Q: What is the target?

A: It is a HigA-family addiction module antidote protein from Desulfobulbales, or possibly one domain of it.

Q: The binder is a nanobody, and numbering runs sequentially along each chain.

Target: MGAMHNPPHPGEIIKEDVLEAEGISVTEASRQLGVSRVTLSRLLNGKSGISVDMALRLSQWLGTTPELWLRMQDSCDLWQAGKTKRPKVKPLQSRETTSSPS

Starting design: QVQLVESGGGLVQAGGTLKLSCAASGSTSDIYKMAWYRQAPGKQRELVASIFGRFVTRYADSVKGRFTISKDNAENTLYLRMNSLKPEDTAVYYCKAETIEYGEVVDYWGQGTQVTVSS

Computed backbone of the complex, before any changes:
Amino acid sequence: MGAMHNPPHPGEIIKEDVLEAEGISVTEASRQLGVSRVTLSRLLNGKSGISVDMALRLSQWLGTTPELWLRMQDSCDLWQAGKTKRPKVKPLQSRETTSSPS
Amino acid sequence: QVQLVESGGGLVQAGGTLKLSCAASGSTSDIYKMAWYRQAPGKQRELVASIFGRFVTRYADSVKGRFTISKDNAENTLYLRMNSLKPEDTAVYYCKAETIEYGEVVDYWGQGTQVTVSS
């Protein structure tokens, strides 16, 4: 398990591999997706993540699975969360090893 | 992990048609983008066509209007229909799949299929 690299935000993938590739404006993309321009712009600029609703819209629009988008989002969330300090959590103690308490 | 196997290559006369297939297996739900590349002897491997999801396609200028990329997600198969073939299209054609794993793009390649176009 190597250290997670700074994963691309789903918005970056959409901007580069869809909008730029097709020459589609944010306005036109938001119209086709049925979302506000502000909603899409926030996603594209990394100001918001992908909701389940957006993942479902993108999957219909692009012919992907919705899970693709959610996994990308999870990678980004884990990377960002890794910057924040957390209490240590011990592994769960097996009930087989504690079956005889005194 | 993704495994890719190309087929459909062969010898064809100029002006002819071929359809290449690339069967994907393994963790295919992790694939977000697929492509065909080609490499002629002594040349660098070059992009021929790519497809993001099922609908966002791109083509090299040299093949626009002649080649069509498509993908069948139910069978996990990428296709390249090649019409109006020219001797310049002679190359080994490779299938590529791109995934995102642990924050990085991971590329998988097939072993290639030979296309030879005679004049």

Where is the site?

A: It spans the target's helical residues I13, D17, V18, A21, E22, W61, L62, E67, L68, W69, R71, M72 and S75, plus loop residues P7, P8 and G63 to T65. All structures and outcomes here are computed by structure prediction, not measured.

Q: Take the binder mutations Y32E+F55I+G103N. Y32 in CDR1 rests on target L68 and M72, F55 in CDR2 on target W61, L62 and G63, and G103 in CDR3 grazes the target's N-terminal stretch. How does this mutant compare with the start?

A: It is predicted to bind far more weakly, with no reliable pose. A charge against hydrophobic side chains may be costly, but the three effects cannot be separated.

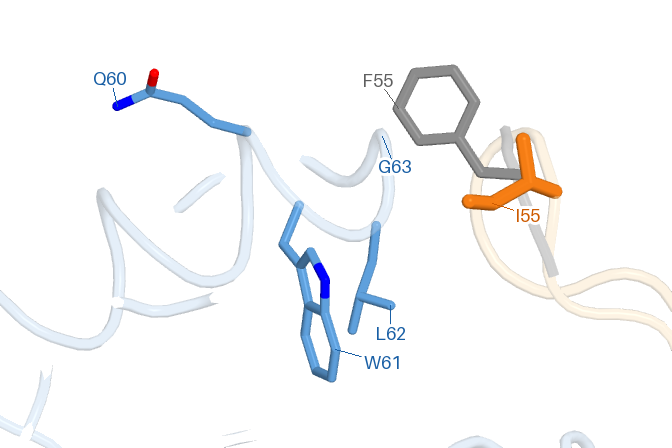
F55I beside target W61, L62 and G63, with old side chains gray, new ones orange and target residues blue in all close-ups. These views use one predicted model apiece and draw its polar contacts as dashes; some don't hold up in repeat predictions, and the text doesn't count them.

Q: In CDR1, S29's backbone hydrogen-bonds to target R71. In CDR2, V56 touches target V18 and E22, and R58 target A21. Is the interaction likely to be reinforced by S29D+V56T+R58K?

A: No, likely undermined. Those contacts persist and others appear, so the contacts do not explain the loss.

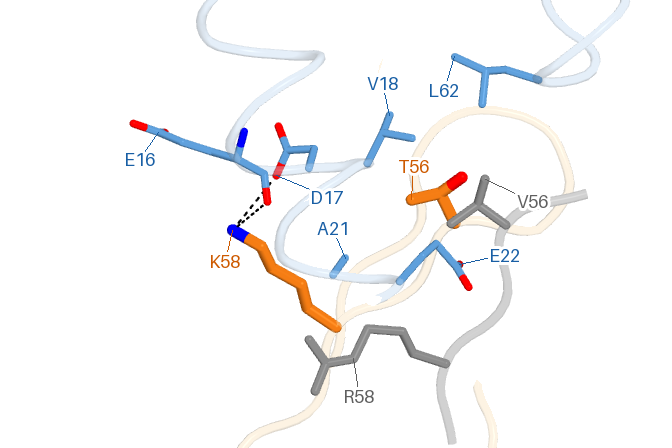
V56T and R58K near target V18, A21 and E22.

Q: What is the likely effect of just S29D+V56T, from the same starting contacts?

A: Likely a loss again, so R58K is not needed for one. The pose shifts, and T56 keeps target V18 but leaves E22.

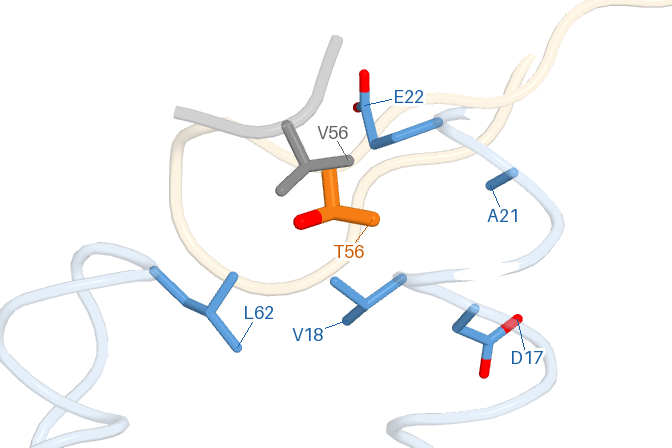
V56T near target V18 and E22.

Q: With V56 on target V18 and E22, and E104 in CDR3 brushing target H5, would you expect V56T+E104R to loosen the hold?

A: Yes, the modelled hold loosens. T56 retains only target E22, and R104 stays peripheral. V56T is common to these three losses, suggesting that a hydroxyl suits the spot beside target V18 less than a methyl, though it never appears alone.

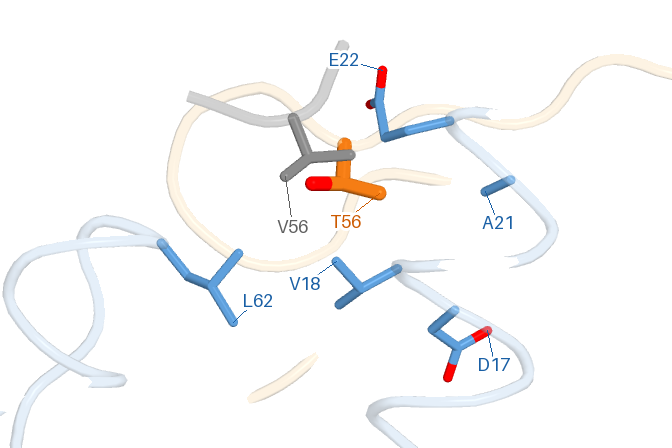
V56T beside target V18, A21 and E22.

Q: In CDR2, F52 lies against target I13, D17, V18 and W69, while T57 skims target E22. Would F52M+T57R tighten or loosen the grip?

A: Loosen it, by prediction. The pose moves, M52 trades target D17 and V18 for L68, and binder R54 loses a backbone bond to target L62. R57 remains marginal, so flexible methionine may be a poor substitute for the ring.

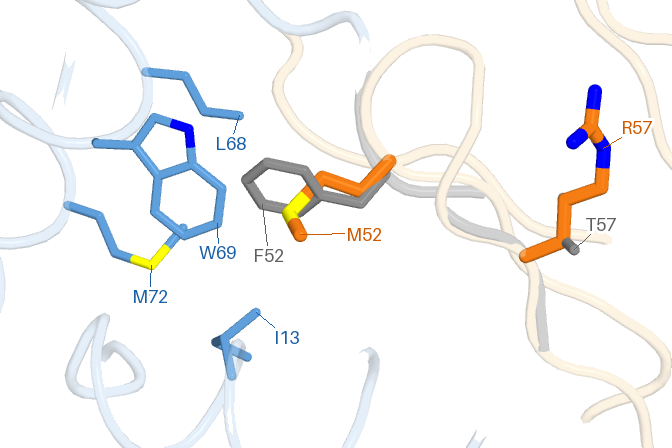
F52M and T57R with target I13, L68 and W69, the old binder laid onto the new pose.

Q: R54 in CDR2 lies on target G63 and makes backbone hydrogen bonds with target L62 and G63. F55 covers target W61 to G63. How does R54S+F55I compare?

A: It is predicted to bind far more tightly and becomes the working design. S54 keeps both bonds, and I55 touches only target L62. Trimming bulk may let the loop settle better. F55I also features in the first mutant, so its companions evidently matter.

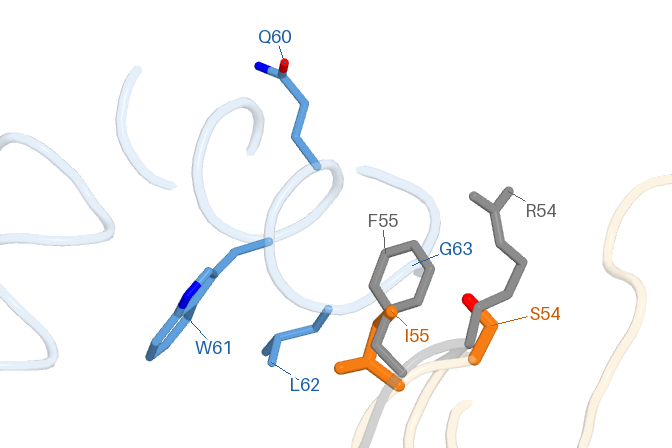
R54S and F55I beside target W61, L62 and G63.

Q: Now I55 rests on target L62, and E104 touches and hydrogen-bonds to target H5. Would I55R+E104R reinforce the interaction?

A: No, it likely undermines it. R55 keeps target L62 and adds a backbone bond to it, while R104 has no stable contact. A charged side chain may suit that leucine poorly, though either mutation could be responsible.

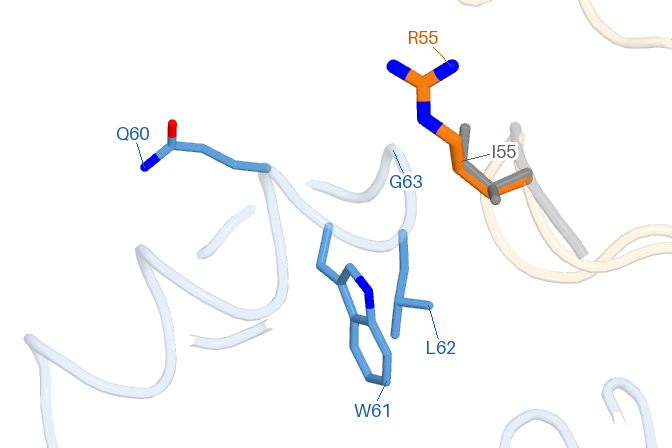
I55R beside target L62.

Q: I55 sits on target L62, and R58 lies against target A21, hydrogen-bonding to its backbone. What is the likely effect of I55G+R58K?

A: Likely a large loss, with no dependable pose. Glycine removes a hydrophobic contact and makes the loop more flexible, a plausible cause, though lysine may contribute.

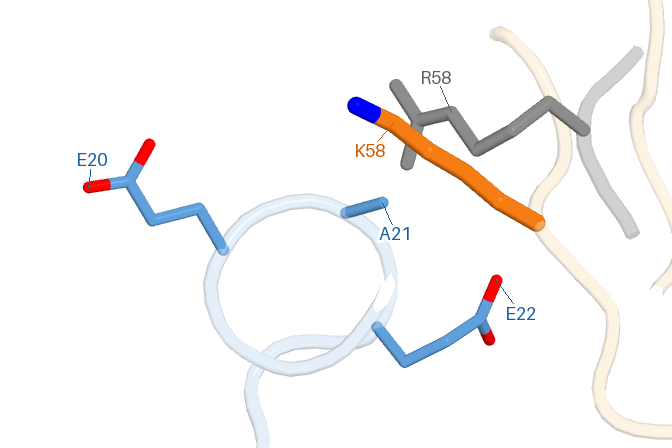
R58K near target E20, A21 and E22.

Q: D30 in CDR1 forms a salt bridge with target R71, T99 in CDR3 has no lasting contact, and E104 bonds to target H5. Would you expect D30L+T99S+E104R to loosen the hold?

A: No, it is predicted to tighten it, and this becomes the working design. L30 lies against target R71, although binder S29 loses its bond to that arginine. Neither S99 nor R104 makes steady contact. Packing on arginine's hydrocarbon stem may outweigh an exposed salt bridge, but leucine's share is not isolated.

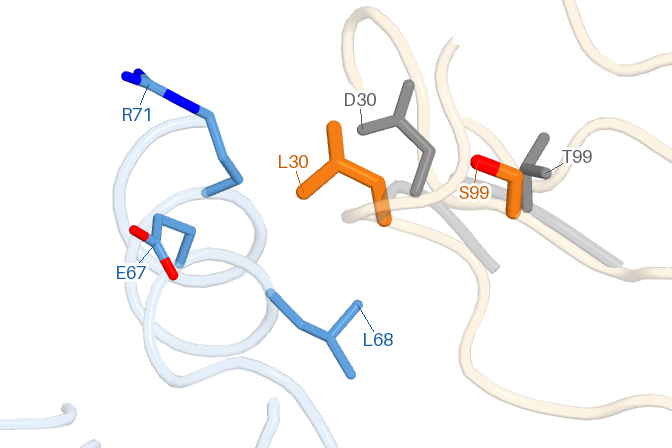
D30L and T99S, with target E67, L68 and R71.

Q: S54 has backbone bonds to target L62 and G63. In CDR3, I100 touches target M72, and G103 grazes target P7, P8, S75 and nearby residues. Would S54A+I100M+G103K tighten or loosen the grip?

A: Likely loosen it. M100 adds target R71 and K103 reaches target S75 and L78, but A54 loses the G63 bond, which may matter more.

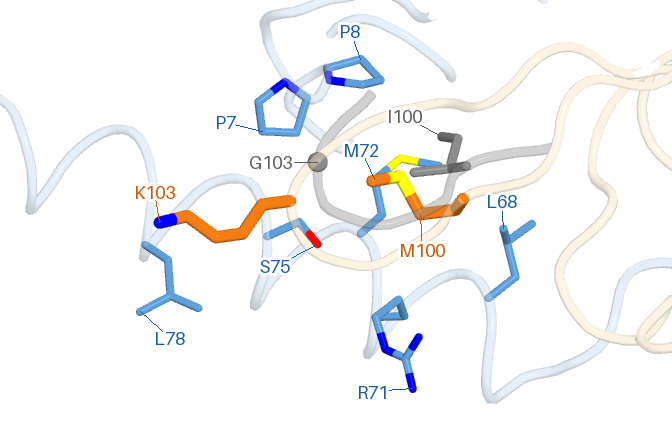
I100M and G103K near target R71, M72, S75 and L78.

Q: Y32 rests on target L68, and R104 has no steady partner. How does Y32R+R104Y compare with the working design?

A: Predicted binding is about the same, so neither is kept. R32 still touches target L68, perhaps through its stem, and Y104 meets target H5 without evident benefit.

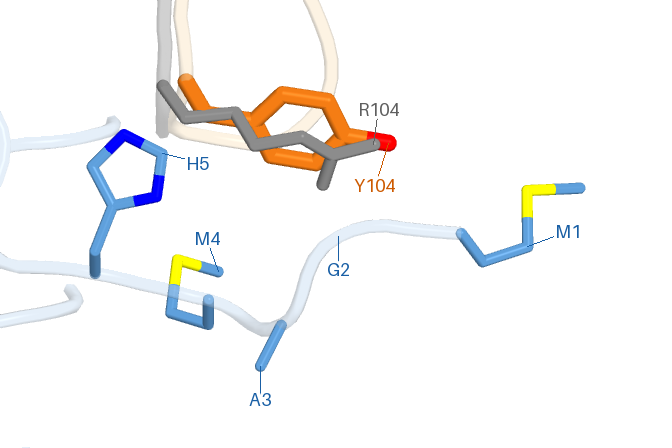
R104Y near target M4 and H5.

Q: S29's backbone now bonds to target T65, and F52 contacts target I13, D17, V18, L62 and W69. Is S29G+F52Y likely to reinforce the interaction?

A: No, likely undermine it badly. G29 preserves its bond, but Y52 keeps only target I13 and D17. This mostly hydrophobic pocket probably accommodates a hydroxyl poorly.

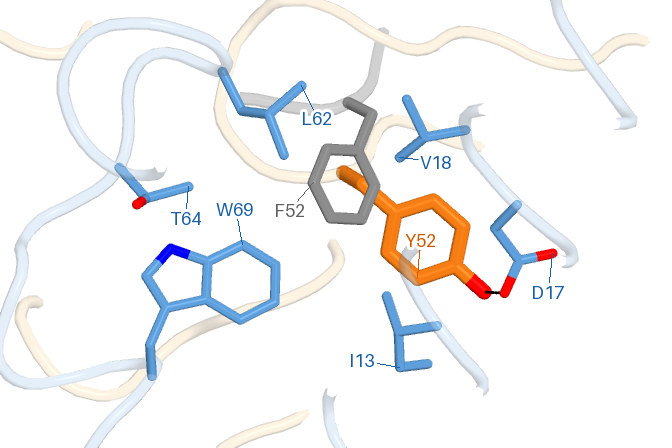
F52Y among target I13, D17, V18, L62 and W69.

Q: R104 lacks a stable contact, and neighboring V105 skims target P8. What is the likely effect of R104Y+V105M?

A: Likely no real change, and the working design stays. Y104 only brushes the target, while M105 touches target H5 and P8 and forms a backbone bond with H5. Contacts with this possibly mobile tail seem to add little.

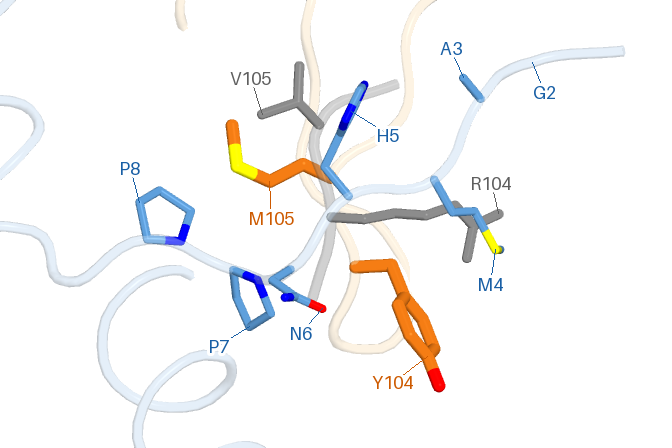
R104Y and V105M along target M4 to P8.

Q: Y32 touches target L68, and I100 target M72. Would you expect Y32F+I100F to loosen the hold?

A: No, the computed hold tightens, making this the working design. F32 contacts target L68 and M72, F100 spans target P8, R71, M72 and S75, and binder L30 gains target L68. Together they plausibly cover the helix's nonpolar surface more fully.

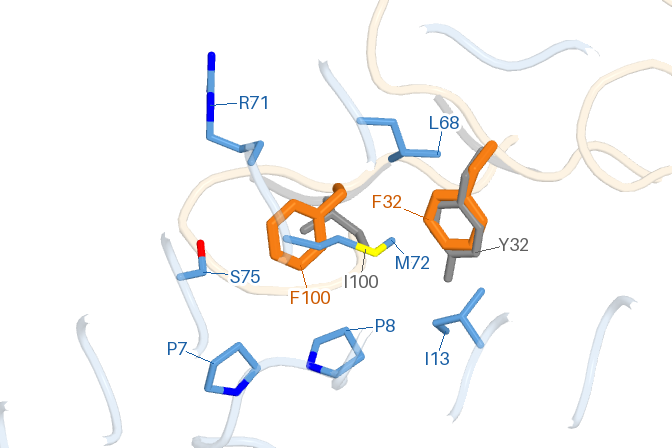
Y32F and I100F near target P8, L68, R71, M72 and S75.

Q: L30 lies on target E67, L68 and R71, F52 in the pocket by target I13 and W69, and I55 on target L62. Would L30P+F52T+I55V tighten or loosen the grip?

A: Likely loosen it greatly. V55 keeps target L62, but P30 and T52 scarcely reach the target. Losing packing in both places probably explains it.

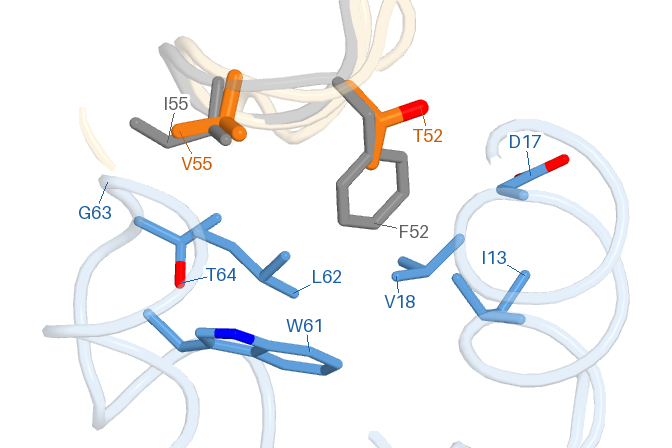
F52T and I55V near target I13, D17, V18 and L62.

Q: G53 in CDR2 grazes target L62 to T64, F100 covers target P8, R71, M72 and S75, and G103 skims target P7, P8 and S75. How does G53N+F100L+G103D compare?

A: It is predicted to bind far more weakly. N53 meets target T64, D103 meets target L78, and L100 loses target P8. The pose shifts, and CDR1 loses target T65, E67 and L30's contact with target L68. Side chains replacing the glycines may push the binder out of place.

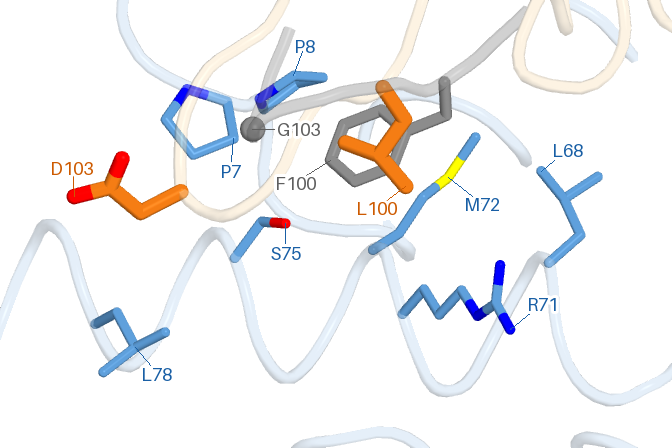
F100L and G103D near target P8, M72, S75 and L78.

Q: With I55 on target L62 and F100 across target P8, R71, M72 and S75, would I55A+F100G reinforce the interaction?

A: No, it likely undermines it severely. A55 still touches target L62, but G100 merely grazes target L68. Losing the ring's broad packing is the probable main cost.

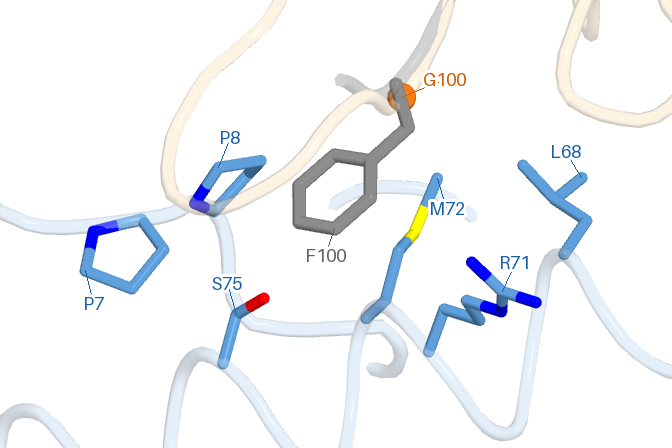
F100G beside target P8, R71, M72 and S75.

Q: F32 rests on target L68 and M72, S54 bonds to target L62 and G63, and F100 spans target P8, R71, M72 and S75. What is the likely effect of F32L+S54T+F100Y?

A: Likely little change, so none is kept. Y100 adds target L68 and a hydrogen bond to target S75. However, L32 loses target M72, T54 touches target G63 without bonding to it, and binder F52 loses target L62. Gains and losses may cancel.

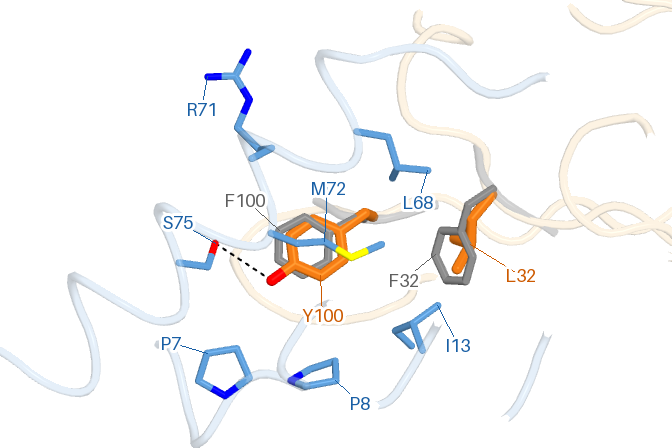
F32L and F100Y near target L68, M72 and S75.

Q: Which design is best overall?

A: The one carrying D30L+Y32F+R54S+F55I+T99S+I100F+E104R. It has a confidently modelled interface and is predicted to bind far better than the start.

Final design: QVQLVESGGGLVQAGGTLKLSCAASGSTSLIFKMAWYRQAPGKQRELVASIFGSIVTRYADSVKGRFTISKDNAENTLYLRMNSLKPEDTAVYYCKAESFEYGRVVDYWGQGTQVTVSS

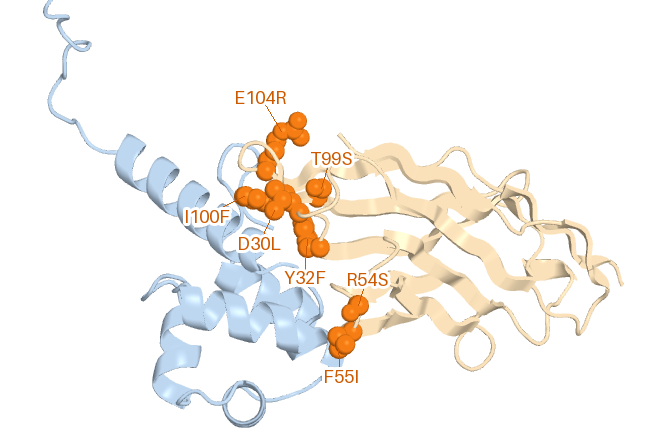
The final complex, with the target pale blue, the binder pale orange and side chains that differ from the start as orange spheres.

Q: What does this target want from a binder?

A: The predictions favor hydrophobic packing, though each mutation is judged in combination with others. They favor binder F52 in the pocket of target I13, V18, L62 and W69, an aromatic ring at binder 100 over target P8, R71, M72 and S75, and binder L30 and F32 around target L68.

In CDR2, they favor a small serine at 54, with backbone bonds to target L62 and G63, beside isoleucine at 55, while retaining V56 and R58. Binder K33 keeps its salt bridge with target D17, and binder S29 and framework N73 keep hydrogen bonds to target T65 and G63.

The predictions argue against replacing binder F52, shrinking 55 or 100, putting threonine at 56, or adding side chains at 53 and 103. Extra contacts with the target's N-terminal tail bring no clear predicted gain.